# Side-chain substitutions in a minibinder against a resolvase domain

The target was the N-terminal domain of a resolvase from Syntrophobacterales.

Target sequence: MDDKITAVYLMVWKSELKPEDGNSFERPLAEQKAYLQKCMKERWKISPDENVQFYTNRRELFWDIERHRVKRLVVYSLDRLAATREELEGILFELDAEGIELLIANE

Starting binder, 83 residues: QRQRRRLRRVYREFLRLLRRFRGAASEFFRGLRRATTLEEVRAVIDEAAAIDPELAEALLRGAIWRLRRRAGDYGPQQERRNQ

Predicted structure:
């Protein structure tokens, strides 16, 4: 309906890098992006007309969230958002308070 | 793999909490976001605890994380974890 952002947060752990990646996150981030774009199209049927923005910087993501610009957050898995219970709960409360729908590809 | 299982459990517990208390949990957290004094924070937490101590504990953890994140002035610190 509105032009609010469908935010896609991309994050890859260093431990997930493979030898062929050469210590670069470029390829694994591109793979995660492609995977999530497929989920958005095929699984969740998100319209191609939606305002989709990709984030690799959590600070930039939360800047937009706190400014009420985001309606939906897409992540590969919960461990991309948080490493601890406290961190995850805090994020979840913020998302709920802003009315942001959370979509998780690998629950 | 263990980390994913732990966080998935936390998420399911959070969803159950929201379902059980419906809009109340959200409203308590918004109250914490609006609070400007320690007394106001304590009042919100005390009210939530009178309903359910586990709700109050979850709200407090969320509020503490929120305060730490906002202390960075630009939103949460970058996780330093594209690792």
């Amino acid at each position: 309906m509105d032009d609010k952002i469908t935010a896609v947060y991309l994050m890859v752990w260093k431990s997930e890098l493979k030898p062929e990646d050469g210590n670069s996150f470029e390829r694994p981030l591109a793979e995660q992006k492609a995977y999530l774009q497929k989920c958005m199209k095929e699984r969740w049927k998100i319209s191609p007309d939606e305002n989709v923005q990709f984030y690799t910087n959590r600070r930039e993501l939360f800047w937009d969230i706190e400014r009420h610009r985001v309606k939906r957050l897409v992540v590969y898995s919960l461990d991309r958002l948080a490493a601890t219970r406290e961190e995850l709960e805090g994020i979840l409360f913020e998302l709920d308070a802003e009315g942001i729908e959370l979509l998780i590809a690998n629950e | 793999q263990r980390q994913r299982r732990r966080l998935r459990r936390v998420y399911r517990e959070f969803l159950r909490l929201l379902r059980r208390f419906r809009g109340a949990a959200s409203e308590f957290f918004r109250g914490l976001r609006r609070a400007t004094t320690l007394e106001e924070v304590r009042a919100v937490i005390d009210e939530a605890a009178a309903i359910d101590p586990e709700l109050a504990e979850a709200l407090l953890r969320g509020a503490i994380w929120r305060l730490r994140r906002r202390a960075g002035d630009y939103g949460p610190q970058q996780e330093r974890r594209n690792q």

The site centred on the target helix spanning R85 to E98, with nearby L78, D79, R58, F62 and W13. All structures and effects on binding were computed from predicted models of the complex, not measured. Each step altered the binder and was compared with the reference, initially the starting design.

## 1. L7I, F14Y, R66Q

Predicted affinity was much lower with L7->I, F14->Y and R66->Q. In helix 1, I7 lost target D79 and reached A83 and T84, while Y14 added a hydrogen bond to the target L92 backbone. Neutral Q66, in helix 4, gave up a salt bridge to target E94, one possible cost.

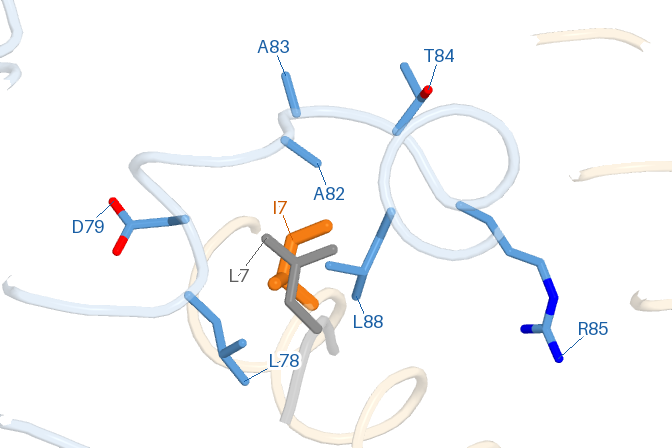
L7->I beside target L78, D79 and L88, with the old side chain gray, the new orange and target residues blue. The close-ups each come from a single predicted structure, whose polar contacts are dashed; some don't hold up in repeat predictions, and the text doesn't count them.

## 2. S26T, Y74F

S26->T and Y74->F gave higher predicted affinity. In helix 2, T26 kept the hydrogen bond to target D96 and, being a methyl group larger, also rested against it. In the C-terminal loop, Y74 had only grazed target R59, whereas F74 lay against R58 and R59 and bonded to R58 through its backbone. This design became the reference.

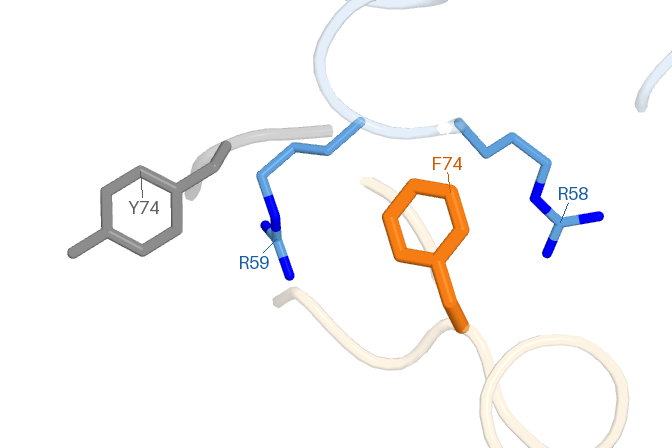
Y74->F near target R58 and R59, with the old binder overlaid on the new pose.

## 3. F29L, F74Y, Q77E

With F29->L, F74->Y and Q77->E, predicted affinity was far lower. L29, in helix 2, retained target F93 but traded E94 for A97, and Y74 lost target R58. E77 exchanged broad loop contacts, including target M11 and W13, for a salt bridge to R58 near the like-charged E87.

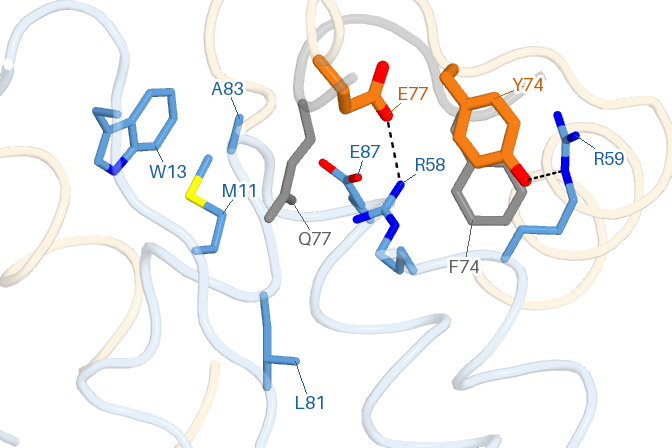
Q77->E and F74->Y among target M11, W13, R58 and R59.

## 4. F14N, F29L, R61H

F14->N, F29->L and R61->H lowered predicted affinity sharply. The binder could not be placed reliably, so its new contacts were unknown. The substitutions removed aromatic rings flanking target F93 and the helix 4 arginine paired with target E89.

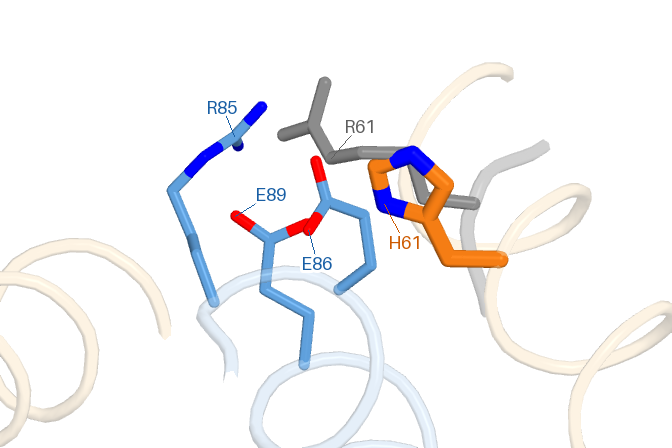
R61->H with target R85, E86 and E89.

## 5. R69E, R80L

Predicted affinity was essentially unchanged by R69->E and R80->L. Charge reversal at position 69 replaced salt bridges to target E66 and E94 with one to R58. L80 stayed against target W13 and added a backbone hydrogen bond with K14. These gains may have offset the losses, but the reference stood.

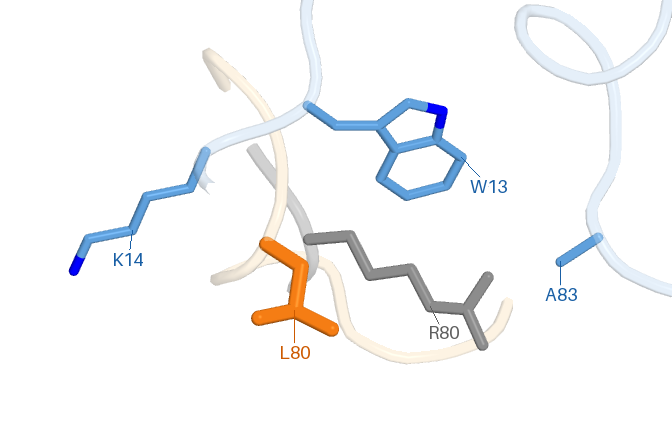
R80->L beside target W13 and K14.

## 6. L7Y, R80E

L7->Y with R80->E gave lower predicted affinity. Y7 kept the leucine's contacts and added hydrogen bonds to the target backbone from A82 to T84. However, E80 left target W13, and binder E13 and R70 lost their salt bridges, which may have outweighed the additions.

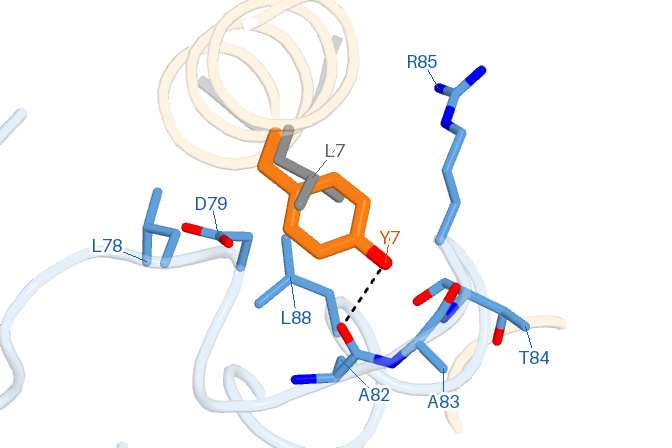
L7->Y among target L78, D79, A82, A83, T84 and L88.

## 7. E13H, A58I

After E13->H and A58->I, predicted affinity was lower. H13, in helix 1, did not replace the glutamate's salt bridge to target R85. In helix 4, A58 had touched target F93, but I58 only brushed E89, suggesting a space suited to a small side chain.

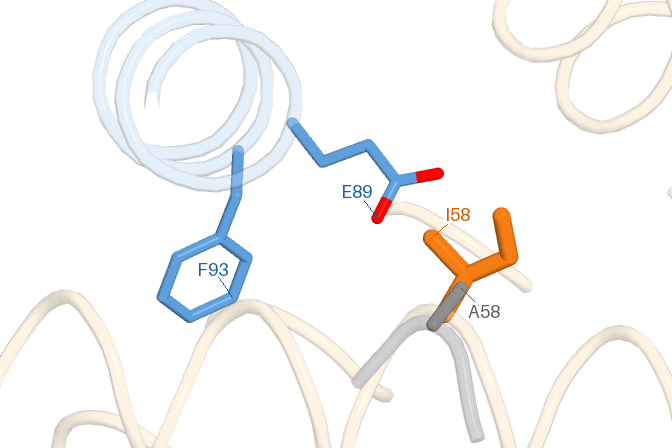
A58->I near target E89 and F93.

## 8. F14V, G72I

F14->V and G72->I left predicted affinity about level, and neither was kept. V14 still reached target L92 and F93 and added E89, so a smaller nonpolar group apparently sufficed. In the loop, G72 had grazed target R59, and I72 made no lasting contact.

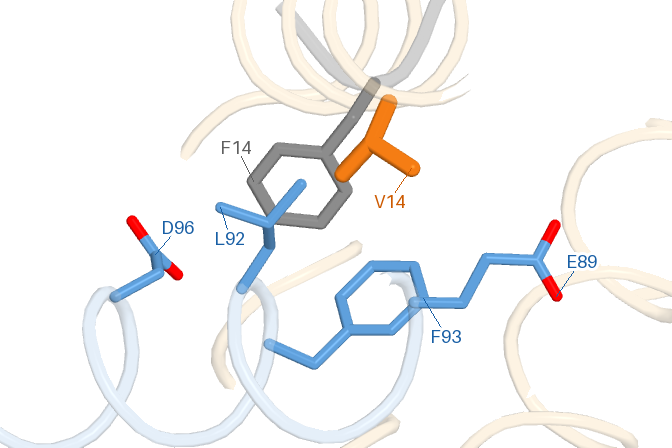
F14->V beside target E89, L92 and F93.

## 9. Q3N, T36R, F74Y

No clear change in predicted affinity followed Q3->N, T36->R and F74->Y. The shorter N3 lost a hydrogen bond to the target A83 backbone, and loop position 36 remained uninvolved. Y74 kept its backbone bond to target R58 and its contact with R59. Its tolerance here suggested that the other substitutions mattered more in step 3.

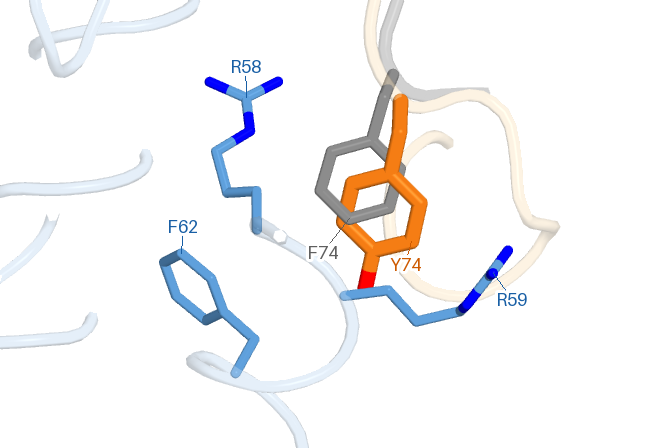
F74->Y near target R58, R59 and F62.

## 10. R4L, R81Y

Predicted affinity held steady with R4->L and R81->Y, leaving the reference in place. L4, in helix 1, gave up a salt bridge to target D79, but escaped the like charge of target R80 and settled against S77, L78 and D79. In the loop, Y81 traded target T56 for the nonpolar M11 and W13.

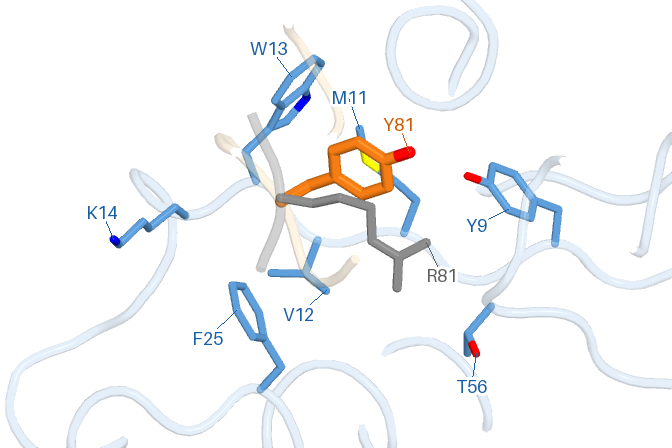
R81->Y among target M11, W13 and T56.

## 11. R33G, Q77A

R33->G and Q77->A resulted in lower predicted affinity. G33 lost salt bridges to target E94 and E98, and glycine may also have destabilised helix 2. A77 retained none of the glutamine's contacts, including those with target M11, W13 and R58.

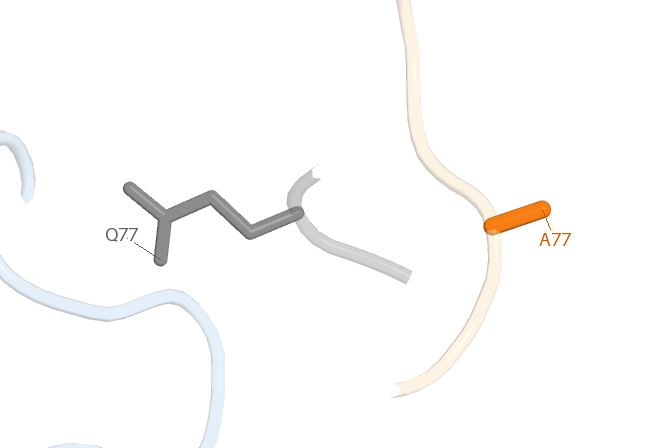
Q77->A with the old binder overlaid on the new pose and no target residue close enough to draw.

## 12. V10A, R30K, R61I

Predicted affinity was markedly lower for V10->A, R30->K and R61->I. A10, in helix 1, no longer reached target L88, and K30, in helix 2, lost a hydrogen bond to the target A97 backbone. I61 could not pair with target E89. As in step 4, removing R61 accompanied a large decline, although its effect was not isolated.

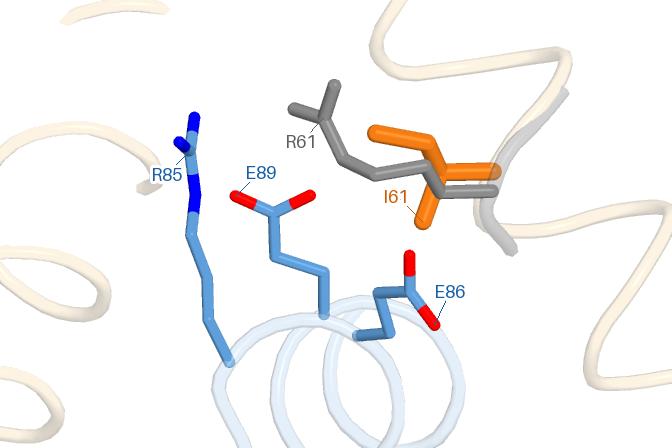
R61->I beside target R85, E86 and E89.

## 13. F29I, R81V

The pair F29->I and R81->V made predicted affinity much lower. Like leucine, I29 kept target F93 but traded E94 for A97, while binder R30 also lost its hold on A97. V81 moved from target T56 to F25. Every design lacking F29 fared much worse, suggesting that its flat ring mattered.

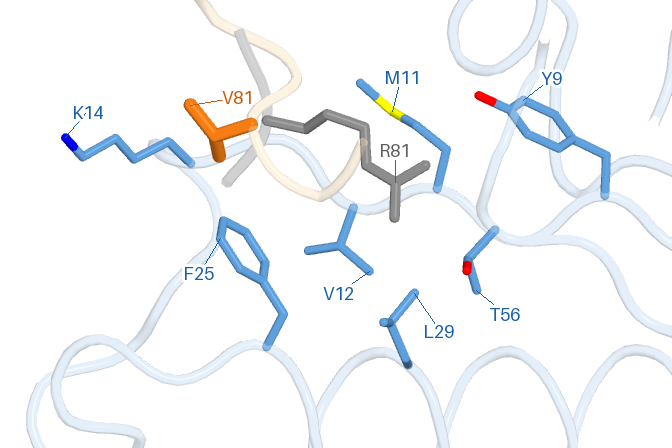
R81->V among target M11, F25 and T56.

## 14. R30E, N82Q

Lower predicted affinity followed R30->E and N82->Q. E30 lost the hydrogen bond to the target A97 backbone and brought negative charge to an acidic region, a plausible penalty. Q82, in the loop, kept target F25 and added K14.

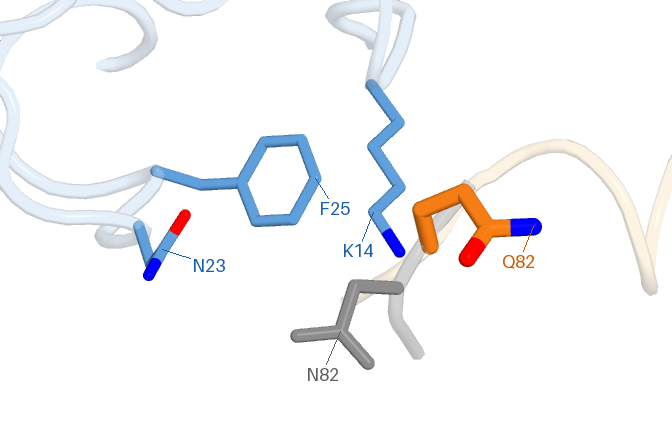
N82->Q near target K14 and F25.

## 15. R2P, F14Y, L18Q

Predicted affinity was higher with R2->P, F14->Y and L18->Q, which entered the reference. Position 2 stayed clear of the target. Y14 kept the ring's contacts with target L92 and F93 and added hydrogen bonds to their backbones and to D96. Q18, also in helix 1, replaced a nonpolar contact with D96 by a hydrogen bond, although binder T26 lost its own. Polar groups seemed to suit this aspartate, and the decline in step 1 probably involved I7 or Q66.

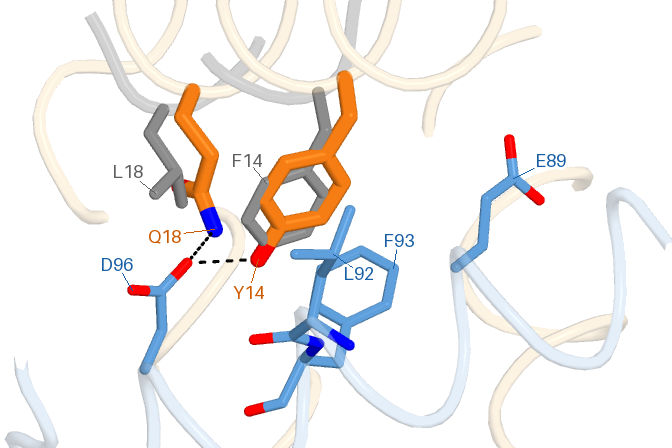
F14->Y and L18->Q beside target L92, F93 and D96.

## 16. G72W, F74Q, R80M

G72->W, F74->Q and R80->M made little difference to predicted affinity and were not retained. Q74 lost target R58 and R59, but W72 reached R58 and hydrogen-bonded to target E87, perhaps compensating. M80 preserved contact with target W13.

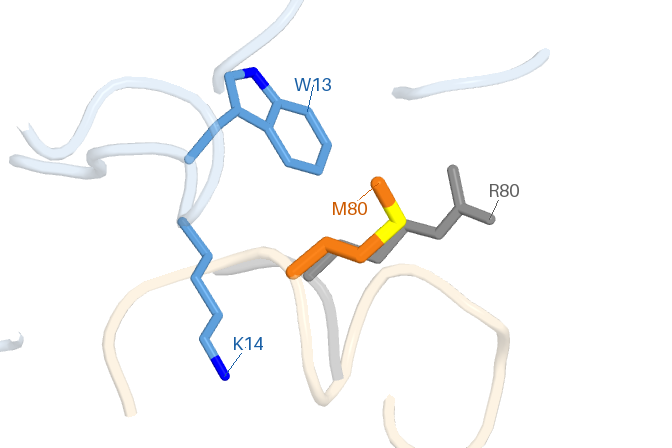
R80->M beside target W13 and K14.

## 17. Q77E, Q78E

With Q77->E and Q78->E, predicted affinity was higher. In the reference, both loop glutamines had only skimmed the target. E77 now rested on target A83 and E78 formed a salt bridge with R58, suggesting that negative charge suited this basic patch. Both were carried forward.

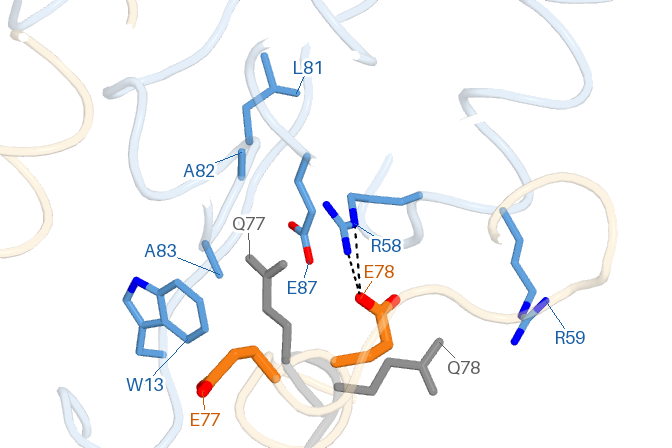
Q77->E and Q78->E near target R58, R59 and A83.

## 18. R33I, R80Q

Predicted affinity was about the same after R33->I and R80->Q, so the reference stayed. Q80 kept the contacts with target W13 and K14. I33 lost the salt bridges to target E94 and E98, suggesting that their loss alone did not explain step 11.

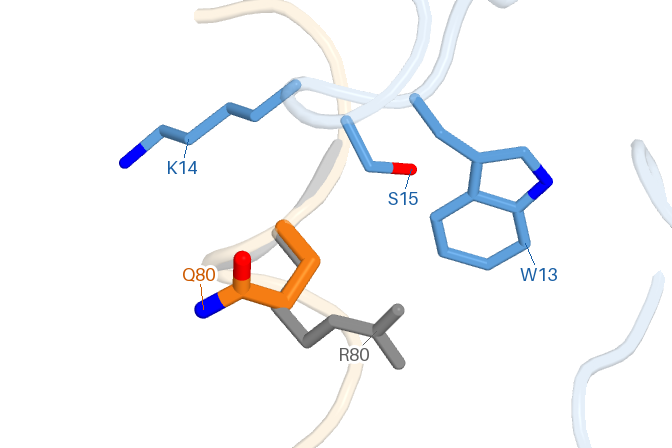
R80->Q beside target W13, K14 and S15.

## Final design

The design from step 17 was best overall, with much higher predicted affinity than the start and a confidently modelled interface. It carried R2->P, F14->Y, L18->Q, S26->T, Y74->F, Q77->E and Q78->E.

Final sequence: QPQRRRLRRVYREYLRLQRRFRGAATEFFRGLRRATTLEEVRAVIDEAAAIDPELAEALLRGAIWRLRRRAGDFGPEEERRNQ

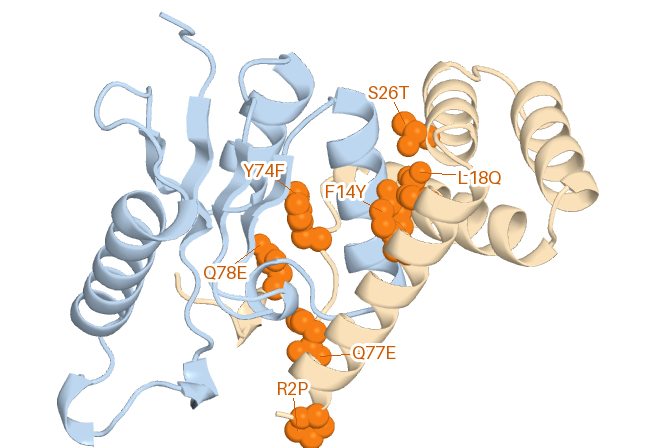
The final complex, with the target pale blue, the binder pale orange and side chains differing from the start as orange spheres.

## What the target favored

Substitutions were always combined, so individual preferences remained inferences. The predictions favored a nonpolar core: binder L7, V10 and Y11 over target L78, L88 and L92, binder W65 against target F62 and I91, and binder Y14, F29 and a small A58 around target F93.

At the edges, they favored hydrogen-bond donors at binder positions 14 and 18 for target D96, threonine at 26, and R30 for the target A97 backbone. Complementary charges paired binder R61 with target E89, binder E13 with target R85, and binder E78 with target R58. Binder positions 4, 33, 69, 72 and 74 were more tolerant.

The predictions argued against aliphatic replacements for binder F29, removal of R61, replacement of L7, bulk at 58, and glutamate at 30 or 80.